User: The target is a response regulator from Mucilaginibacter: MKKVLVIDDDPIYHRIMQLMLSKYQLFETSFYFNATEVLDYLKKNKNIVNNLPDVIICDLSMPKMTGWKFLEMLKQIYPLLSKKIIIYIISSSIDPHDLACSKEYEFVKAYFIKPVTREILMEIAQTPD
The starting design is a 63-residue minibinder: SPRNYSVDDPNMTDAEFRGLFATLIRVARKNGLLELIRRVERAGDPRRMLLRVLAENIDKVTI

This is the structural model for those sequences.
Amino acid sequence: MKKVLVIDDDPIYHRIMQLMLSKYQLFETSFYFNATEVLDYLKKNKNIVNNLPDVIICDLSMPKMTGWKFLEMLKQIYPLLSKKIIIYIISSSIDPHDLACSKEYEFVKAYFIKPVTREILMEIAQTPD
Amino acid sequence: SPRNYSVDDPNMTDAEFRGLFATLIRVARKNGLLELIRRVERAGDPRRMLLRVLAENIDKVTI
């Protein structure tokens, strides 16, 4: 089962997504409110494959560190990680510029528009190794 | 530290409770299920009932 890490500052989003995942049983999930904590976790565990997620689901609009800043900092440490990690962006933004910017990051697999659907979660669960 | 939620764990702040309850209100209004709101309001443990009712209706929820 995929290990998935979710970054979103909204505790309601965390709870609702957990309820969906419990019903659909698609993947194992860890929820974080802020991107800085995730970057610190990845740096500490860069050499421990079993501690690294397979997938990160990242929101763009976060108050302390935006999803864009997270992706840029992730890019700097990515070659040091002992495992490939696939990033999905889930955002309310329909701005084509945001989609285009997401494609500049090789580890970003897809950009999804909120609301989160069962179909989006199923696609993420089927991420290739 | 990651936050891993048990689906039936009622440990939440008042703000989280209000946000989840607002979500239920939207679902209930959209689907003609206003009795769900009363079930939560009348429950001995409204937070646990809210999580149960949301779980039962999760296919109707959008976020």
């Amino acid at each position: 089962m995929k290990k998935v890490l979710v970054i979103d500052d909204d505790p309601i989003y965390h709870r609702i997504m957990q309820l969906m995942l419990s019903k659909y049983q698609l993947f194992e999930t860890s929820f974080y409110f802020n991107a800085t904590e995730v970057l610190d976790y990845l740096k500490k565990n860069k050499n421990i494959v079993n501690n690294l997620p397979d997938v990160i689901i990242c929101d763009l609009s976060m108050p302390k560190m935006t999803g864009w800043k997270f992706l840029e900092m992730l890019k700097q440490i990515y070659p040091l990680l002992s495992k490939k990690i696939i990033i999905y962006i889930i955002s309310s933004s329909i701005d084509p510029h945001d989609l285009a910017c997401s494609k500049e990051y090789e580890f970003v697999k897809a950009y999804f528009i909120k609301p989160v659907t069962r179909e989006i979660l199923m696609e993420i669960a089927q991420t290739p190794d | 530290s990651p936050r891993n939620y048990s689906v039936d764990d009622p440990n939440m702040t008042d703000a989280e409770f209000r946000g989840l309850f607002a979500t239920l209100i939207r679902v209930a209004r959209k689907n003609g299920l206003l009795e769900l709101i009363r079930r939560v309001e009348r429950a001995g443990d409204p937070r646990r009932m809210l999580l149960r009712v949301l779980a039962e209706n999760i296919d109707k929820v959008t976020i």
How does it sit?

Model: The binder's opening loop runs along the target's strand at F31 and Y32, then crosses the target helix bearing R15. Binder L20 and I58 cover that helix from I12 to K23, and the binder's tail reaches target P115 and V116. All structures and binding effects here are computed, not measured.

User: What does the first round, R3E/V61A, do?

Model: It is predicted to diminish binding sharply, and no reliable pose emerges. Binder R3 has a backbone hydrogen bond to target F31 and lies against F33, while binder V61 touches target I16. Either the charge reversal or the smaller side chain could be responsible.

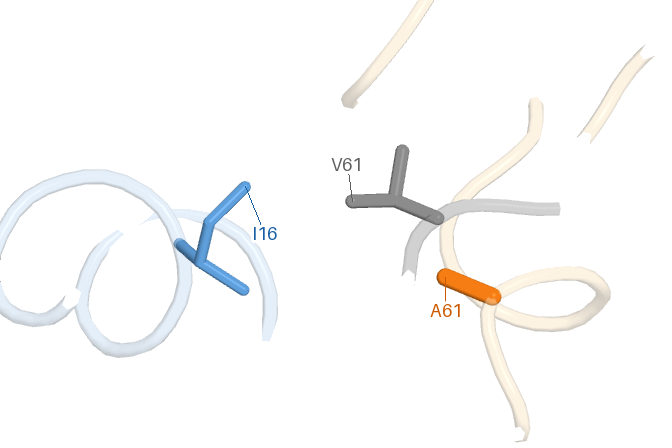
V61A beside target I16, with the old side chain gray, the new one orange and target residues blue. Dashes in these pictures mark polar contacts in a single prediction; the text counts only contacts that most of the models share.

User: And I63V, at the binder's tail?

Model: The ranking hardly moves, so the starting design stays. Valine keeps isoleucine's contacts with target Y13 and I16, and trades packing against V116 for a backbone hydrogen bond.

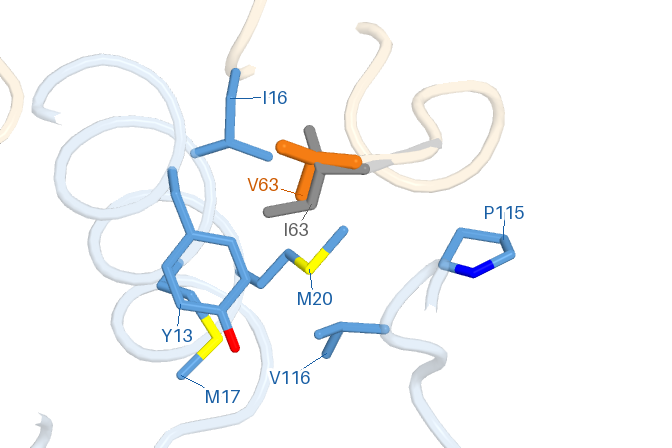
I63V among target Y13, I16, M17, M20, P115 and V116.

User: What about N11G in the opening loop?

Model: It is predicted to be harmless, but is not kept. Binder N11 loses its backbone hydrogen bond to target R15, as does D9, while binder D9 and E16 form salt bridges with that arginine, which may compensate.

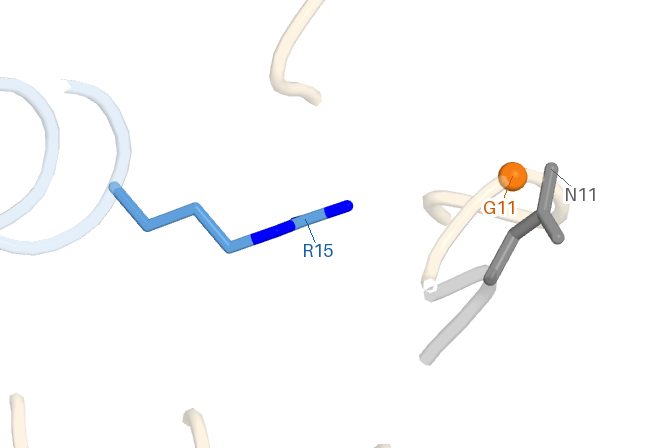
N11G beside target R15.

User: How does L54Y/D59R fare in the third helix?

Model: It ranks far lower, with no dependable pose. Binder L54 only grazes target I16 and L19, whereas D59 forms a salt bridge with target K23 and a hydrogen bond with Y24. Arginine might repel that lysine, though the bulkier tyrosine could also interfere.

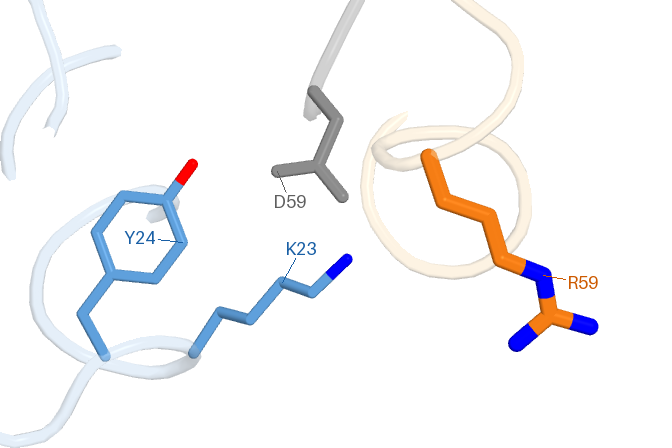
D59R laid onto the earlier design's pose, near target K23 and Y24.

User: What happens with E16N in the first helix?

Model: This substitution is predicted to be harmful. Asparagine touches target P11 just as glutamate does, but binder Y5 loses contact with target H14. Removing a negative charge near target R15 may be the cost.

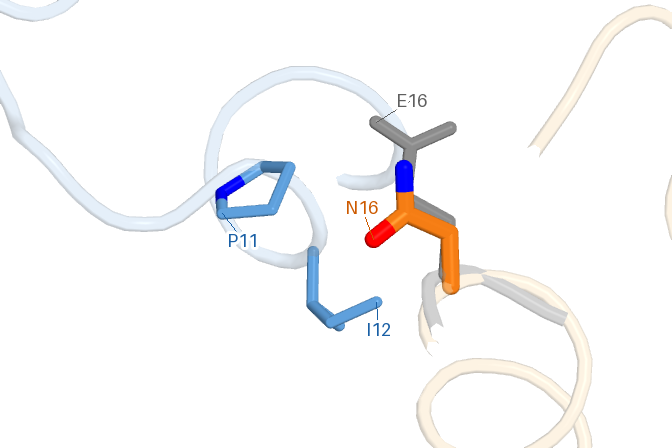
E16N beside target P11 and I12.

User: And E16R?

Model: Predicted binding falls steeply. Glutamate rests against target P11, but with arginine the complex cannot be placed with confidence. A long, positive side chain plausibly suits the neighborhood of target R15 poorly.

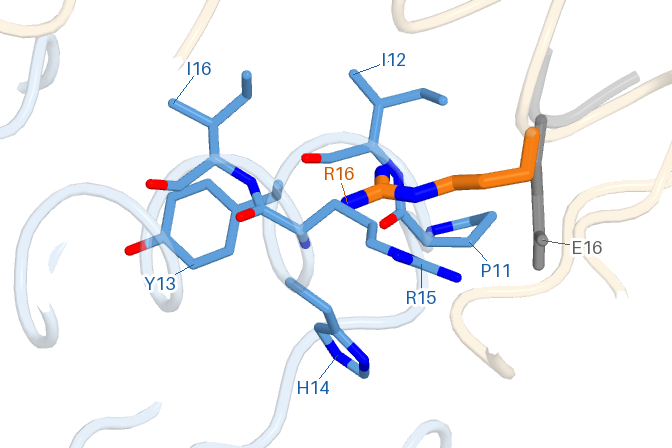
E16R laid onto the earlier design's pose, alongside target P11 through I16.

User: What does N4F do?

Model: It is predicted to boost binding and becomes the current lead. Asparagine only brushes the target's strand, whereas phenylalanine lies against T29 and S30, probably burying more surface. Binder I63 also gains target M17, while binder L51 loses target R15.

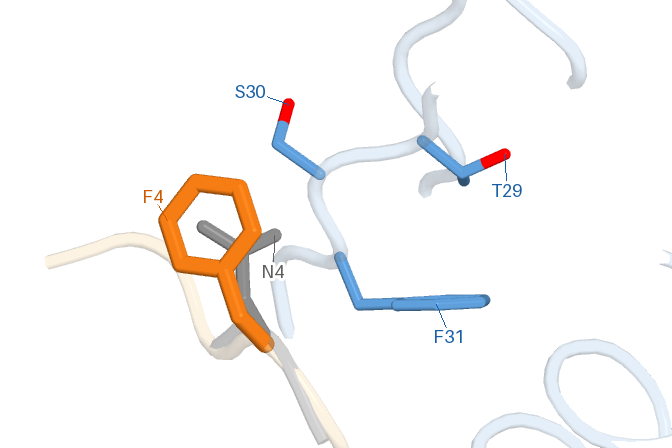
N4F beside target T29, S30 and F31.

User: How about P2R/F4H?

Model: The pair ranks well below the current lead. Binder R2 keeps proline's contact with target Y32 and adds a hydrogen bond to S30, but H4 finds no lasting partner. Losing the phenylalanine's packing may matter, as may losing proline's rigidity.

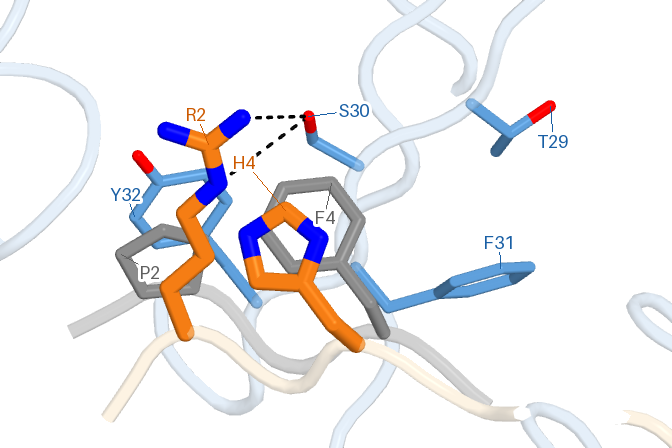
P2R/F4H along target T29, S30, F31 and Y32.

User: And N11D/E16I?

Model: Together they are predicted to be very harmful. Binder D11 lacks asparagine's backbone hydrogen bond to target R15, while isoleucine at 16 touches target P11 and I12 as glutamate does. Position 16 again loses its acid, but neither substitution is isolated.

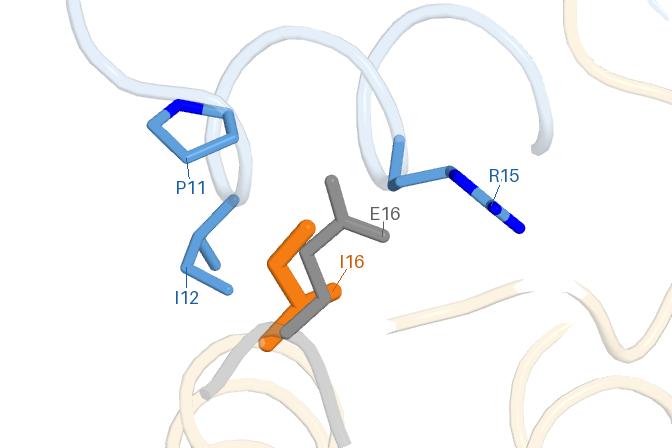
E16I near target P11, I12 and R15.

User: What about S1V?

Model: It ranks lower. Serine and valine both make a backbone hydrogen bond to target E37, so the contacts do not explain the drop.

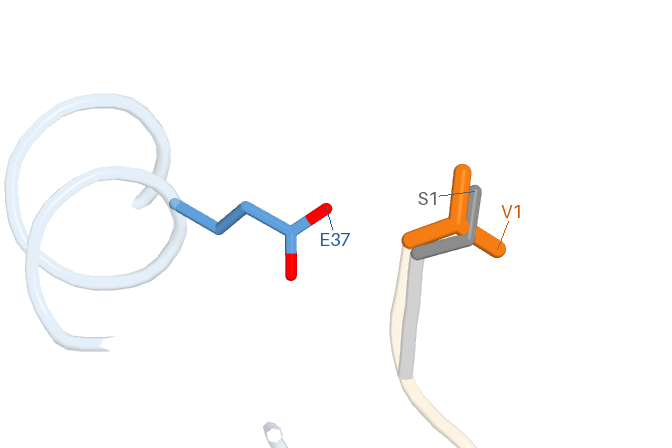
S1V beside target E37.

User: And L51N in the third helix?

Model: The substitution is predicted to diminish binding. Either side chain only skims target R15 and L19, but binder D9 and N11 lose their backbone bonds to R15, while binder D9 and E16 gain salt bridges to it. N11G tolerates a similar shift, so leucine may instead matter for the binder's own packing.

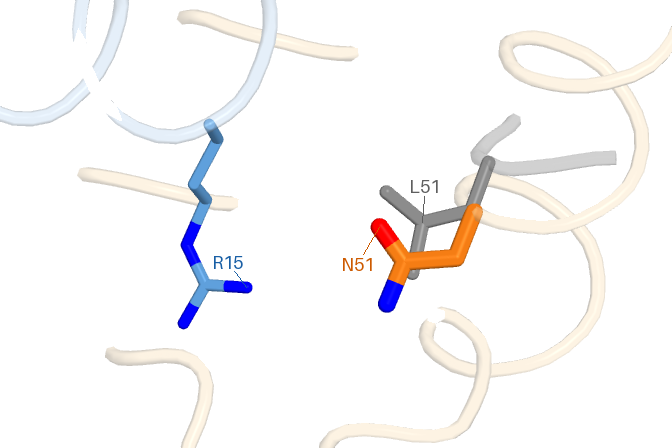
L51N near target R15.

User: How does E16W/I63F do?

Model: It ranks far lower and yields no trustworthy pose. In the current lead, binder E16 touches target P11 and I12, and I63 nestles among target Y13, I16, M17, M20 and V116. Either ring could crowd its site, and tryptophan also removes the acid.

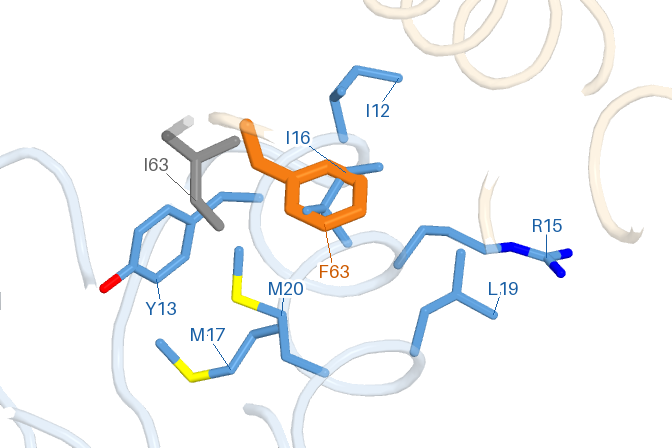
I63F laid onto the earlier design's pose, near target Y13, I16, M17 and M20.

User: What about I63V, now alongside F4?

Model: Again it is predicted to be harmless, and the current lead stands. Valine gives up target M17 and M20, but keeps Y13 and I16 and bonds to the backbone of V116. A slightly smaller branched side chain seems sufficient.

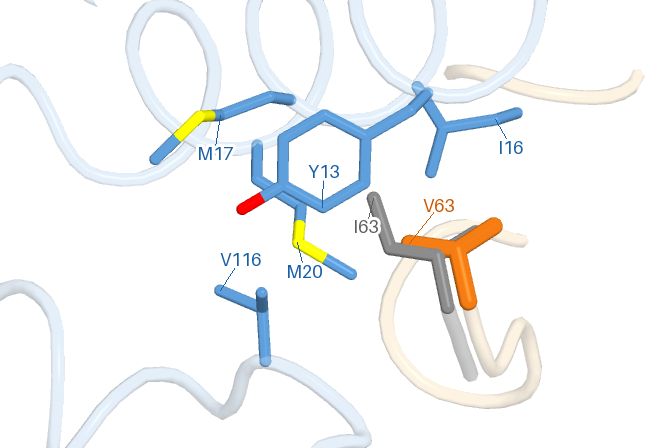
I63V among target Y13, I16, M17, M20 and V116.

User: And Y5F/N11G?

Model: These are predicted to diminish binding greatly. Binder Y5 hydrogen-bonds to target H14 and lies against H14, R15, Q18 and F31; phenylalanine retains only Q18. Binder G11 keeps the backbone bond to target R15. Since N11G alone is neutral in the starting design, the missing hydroxyl is the likelier cause, though Y5F is not tested alone.

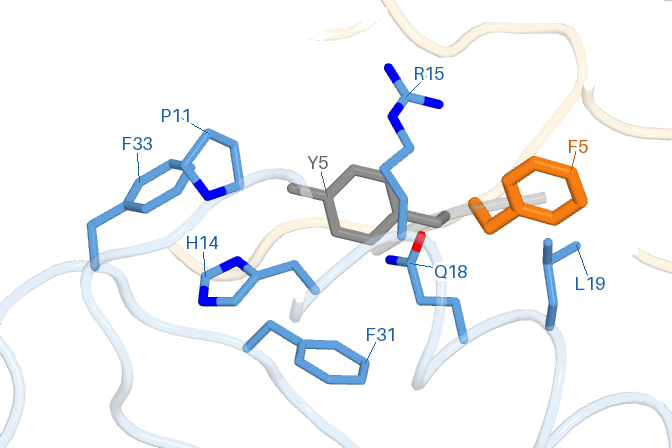
Y5F near target H14, R15, Q18 and F31.

User: What does F4Y/E16D do?

Model: The pair is predicted to be helpful and becomes the current lead. Binder Y4 keeps target S30 but leaves T29, and D16 keeps target P11 but leaves I12. The ring and the negative charge both survive, but the contacts do not explain the gain, and neither substitution can be credited alone.

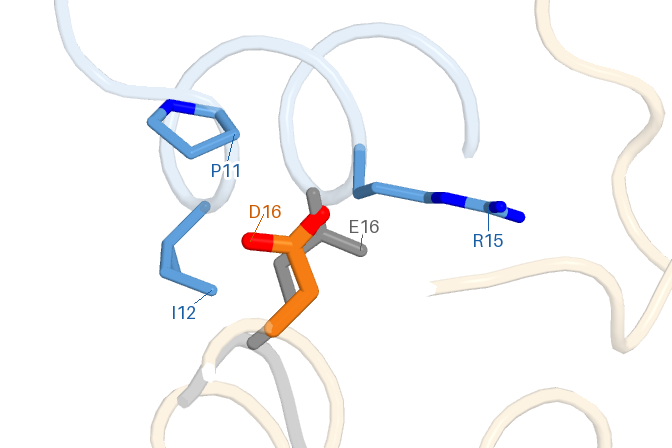
E16D near target P11, I12 and R15.

User: And L20W/D59Q?

Model: That variant ranks much lower, without a credible pose. Binder L20 fits against target I12, R15 and I16, where tryptophan may be too large. Glutamine at 59 cannot make aspartate's salt bridge to target K23. Either could account for the result.

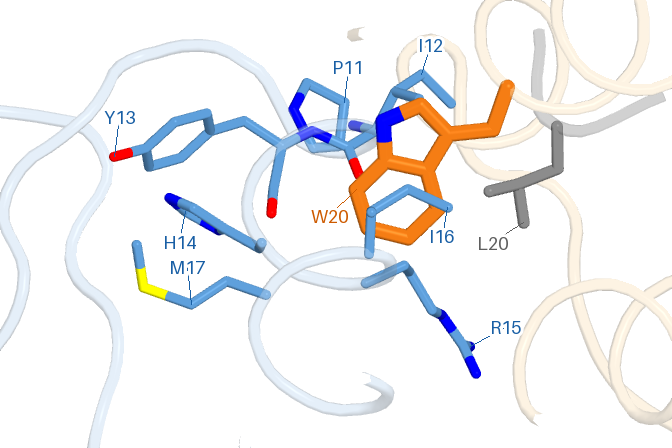
L20W laid onto the earlier design's pose, alongside target P11 through M17.

User: Which design is best overall?

Model: The one carrying N4Y/E16D, reached through N4F and then F4Y/E16D. It ranks far above the start, and its interface is predicted with confidence.

Its sequence is: SPRYYSVDDPNMTDADFRGLFATLIRVARKNGLLELIRRVERAGDPRRMLLRVLAENIDKVTI

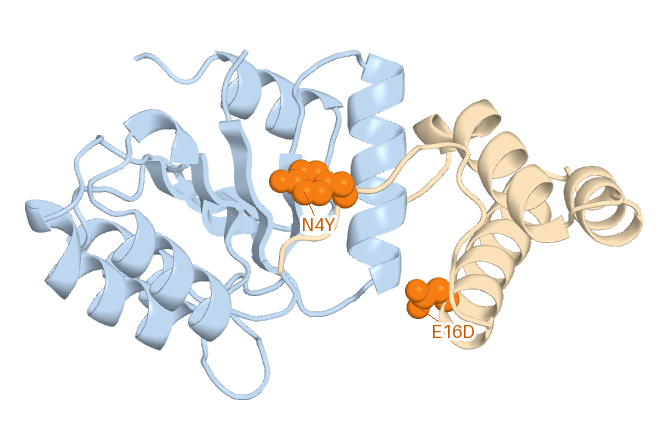
The final complex, with the target pale blue, the binder pale orange and side chains that differ from the start as orange spheres.

User: So what does this target want from a binder?

Model: Along the target's strand, the predictions favor phenylalanine or tyrosine at binder position 4, against target S30, with binder R3 bonded to the backbone of target F31. They also favor tyrosine at 5, hydrogen-bonding to target H14, and an acid at 16, near target P11 and R15.

In the models, binder L20, I58, V61 and I63 cover the target helix's hydrophobic face, with valine also acceptable at 63, while binder D59 pairs with target K23 and Y24. Binder position 11 tolerates glycine on its own.

The predictions disfavor asparagine or arginine at binder position 16, valine at 1 and asparagine at 51. With less certainty, since the evidence comes from paired substitutions, they also argue against large rings at 20 or 63, removing the hydroxyl at 5 and losing the acid at 59.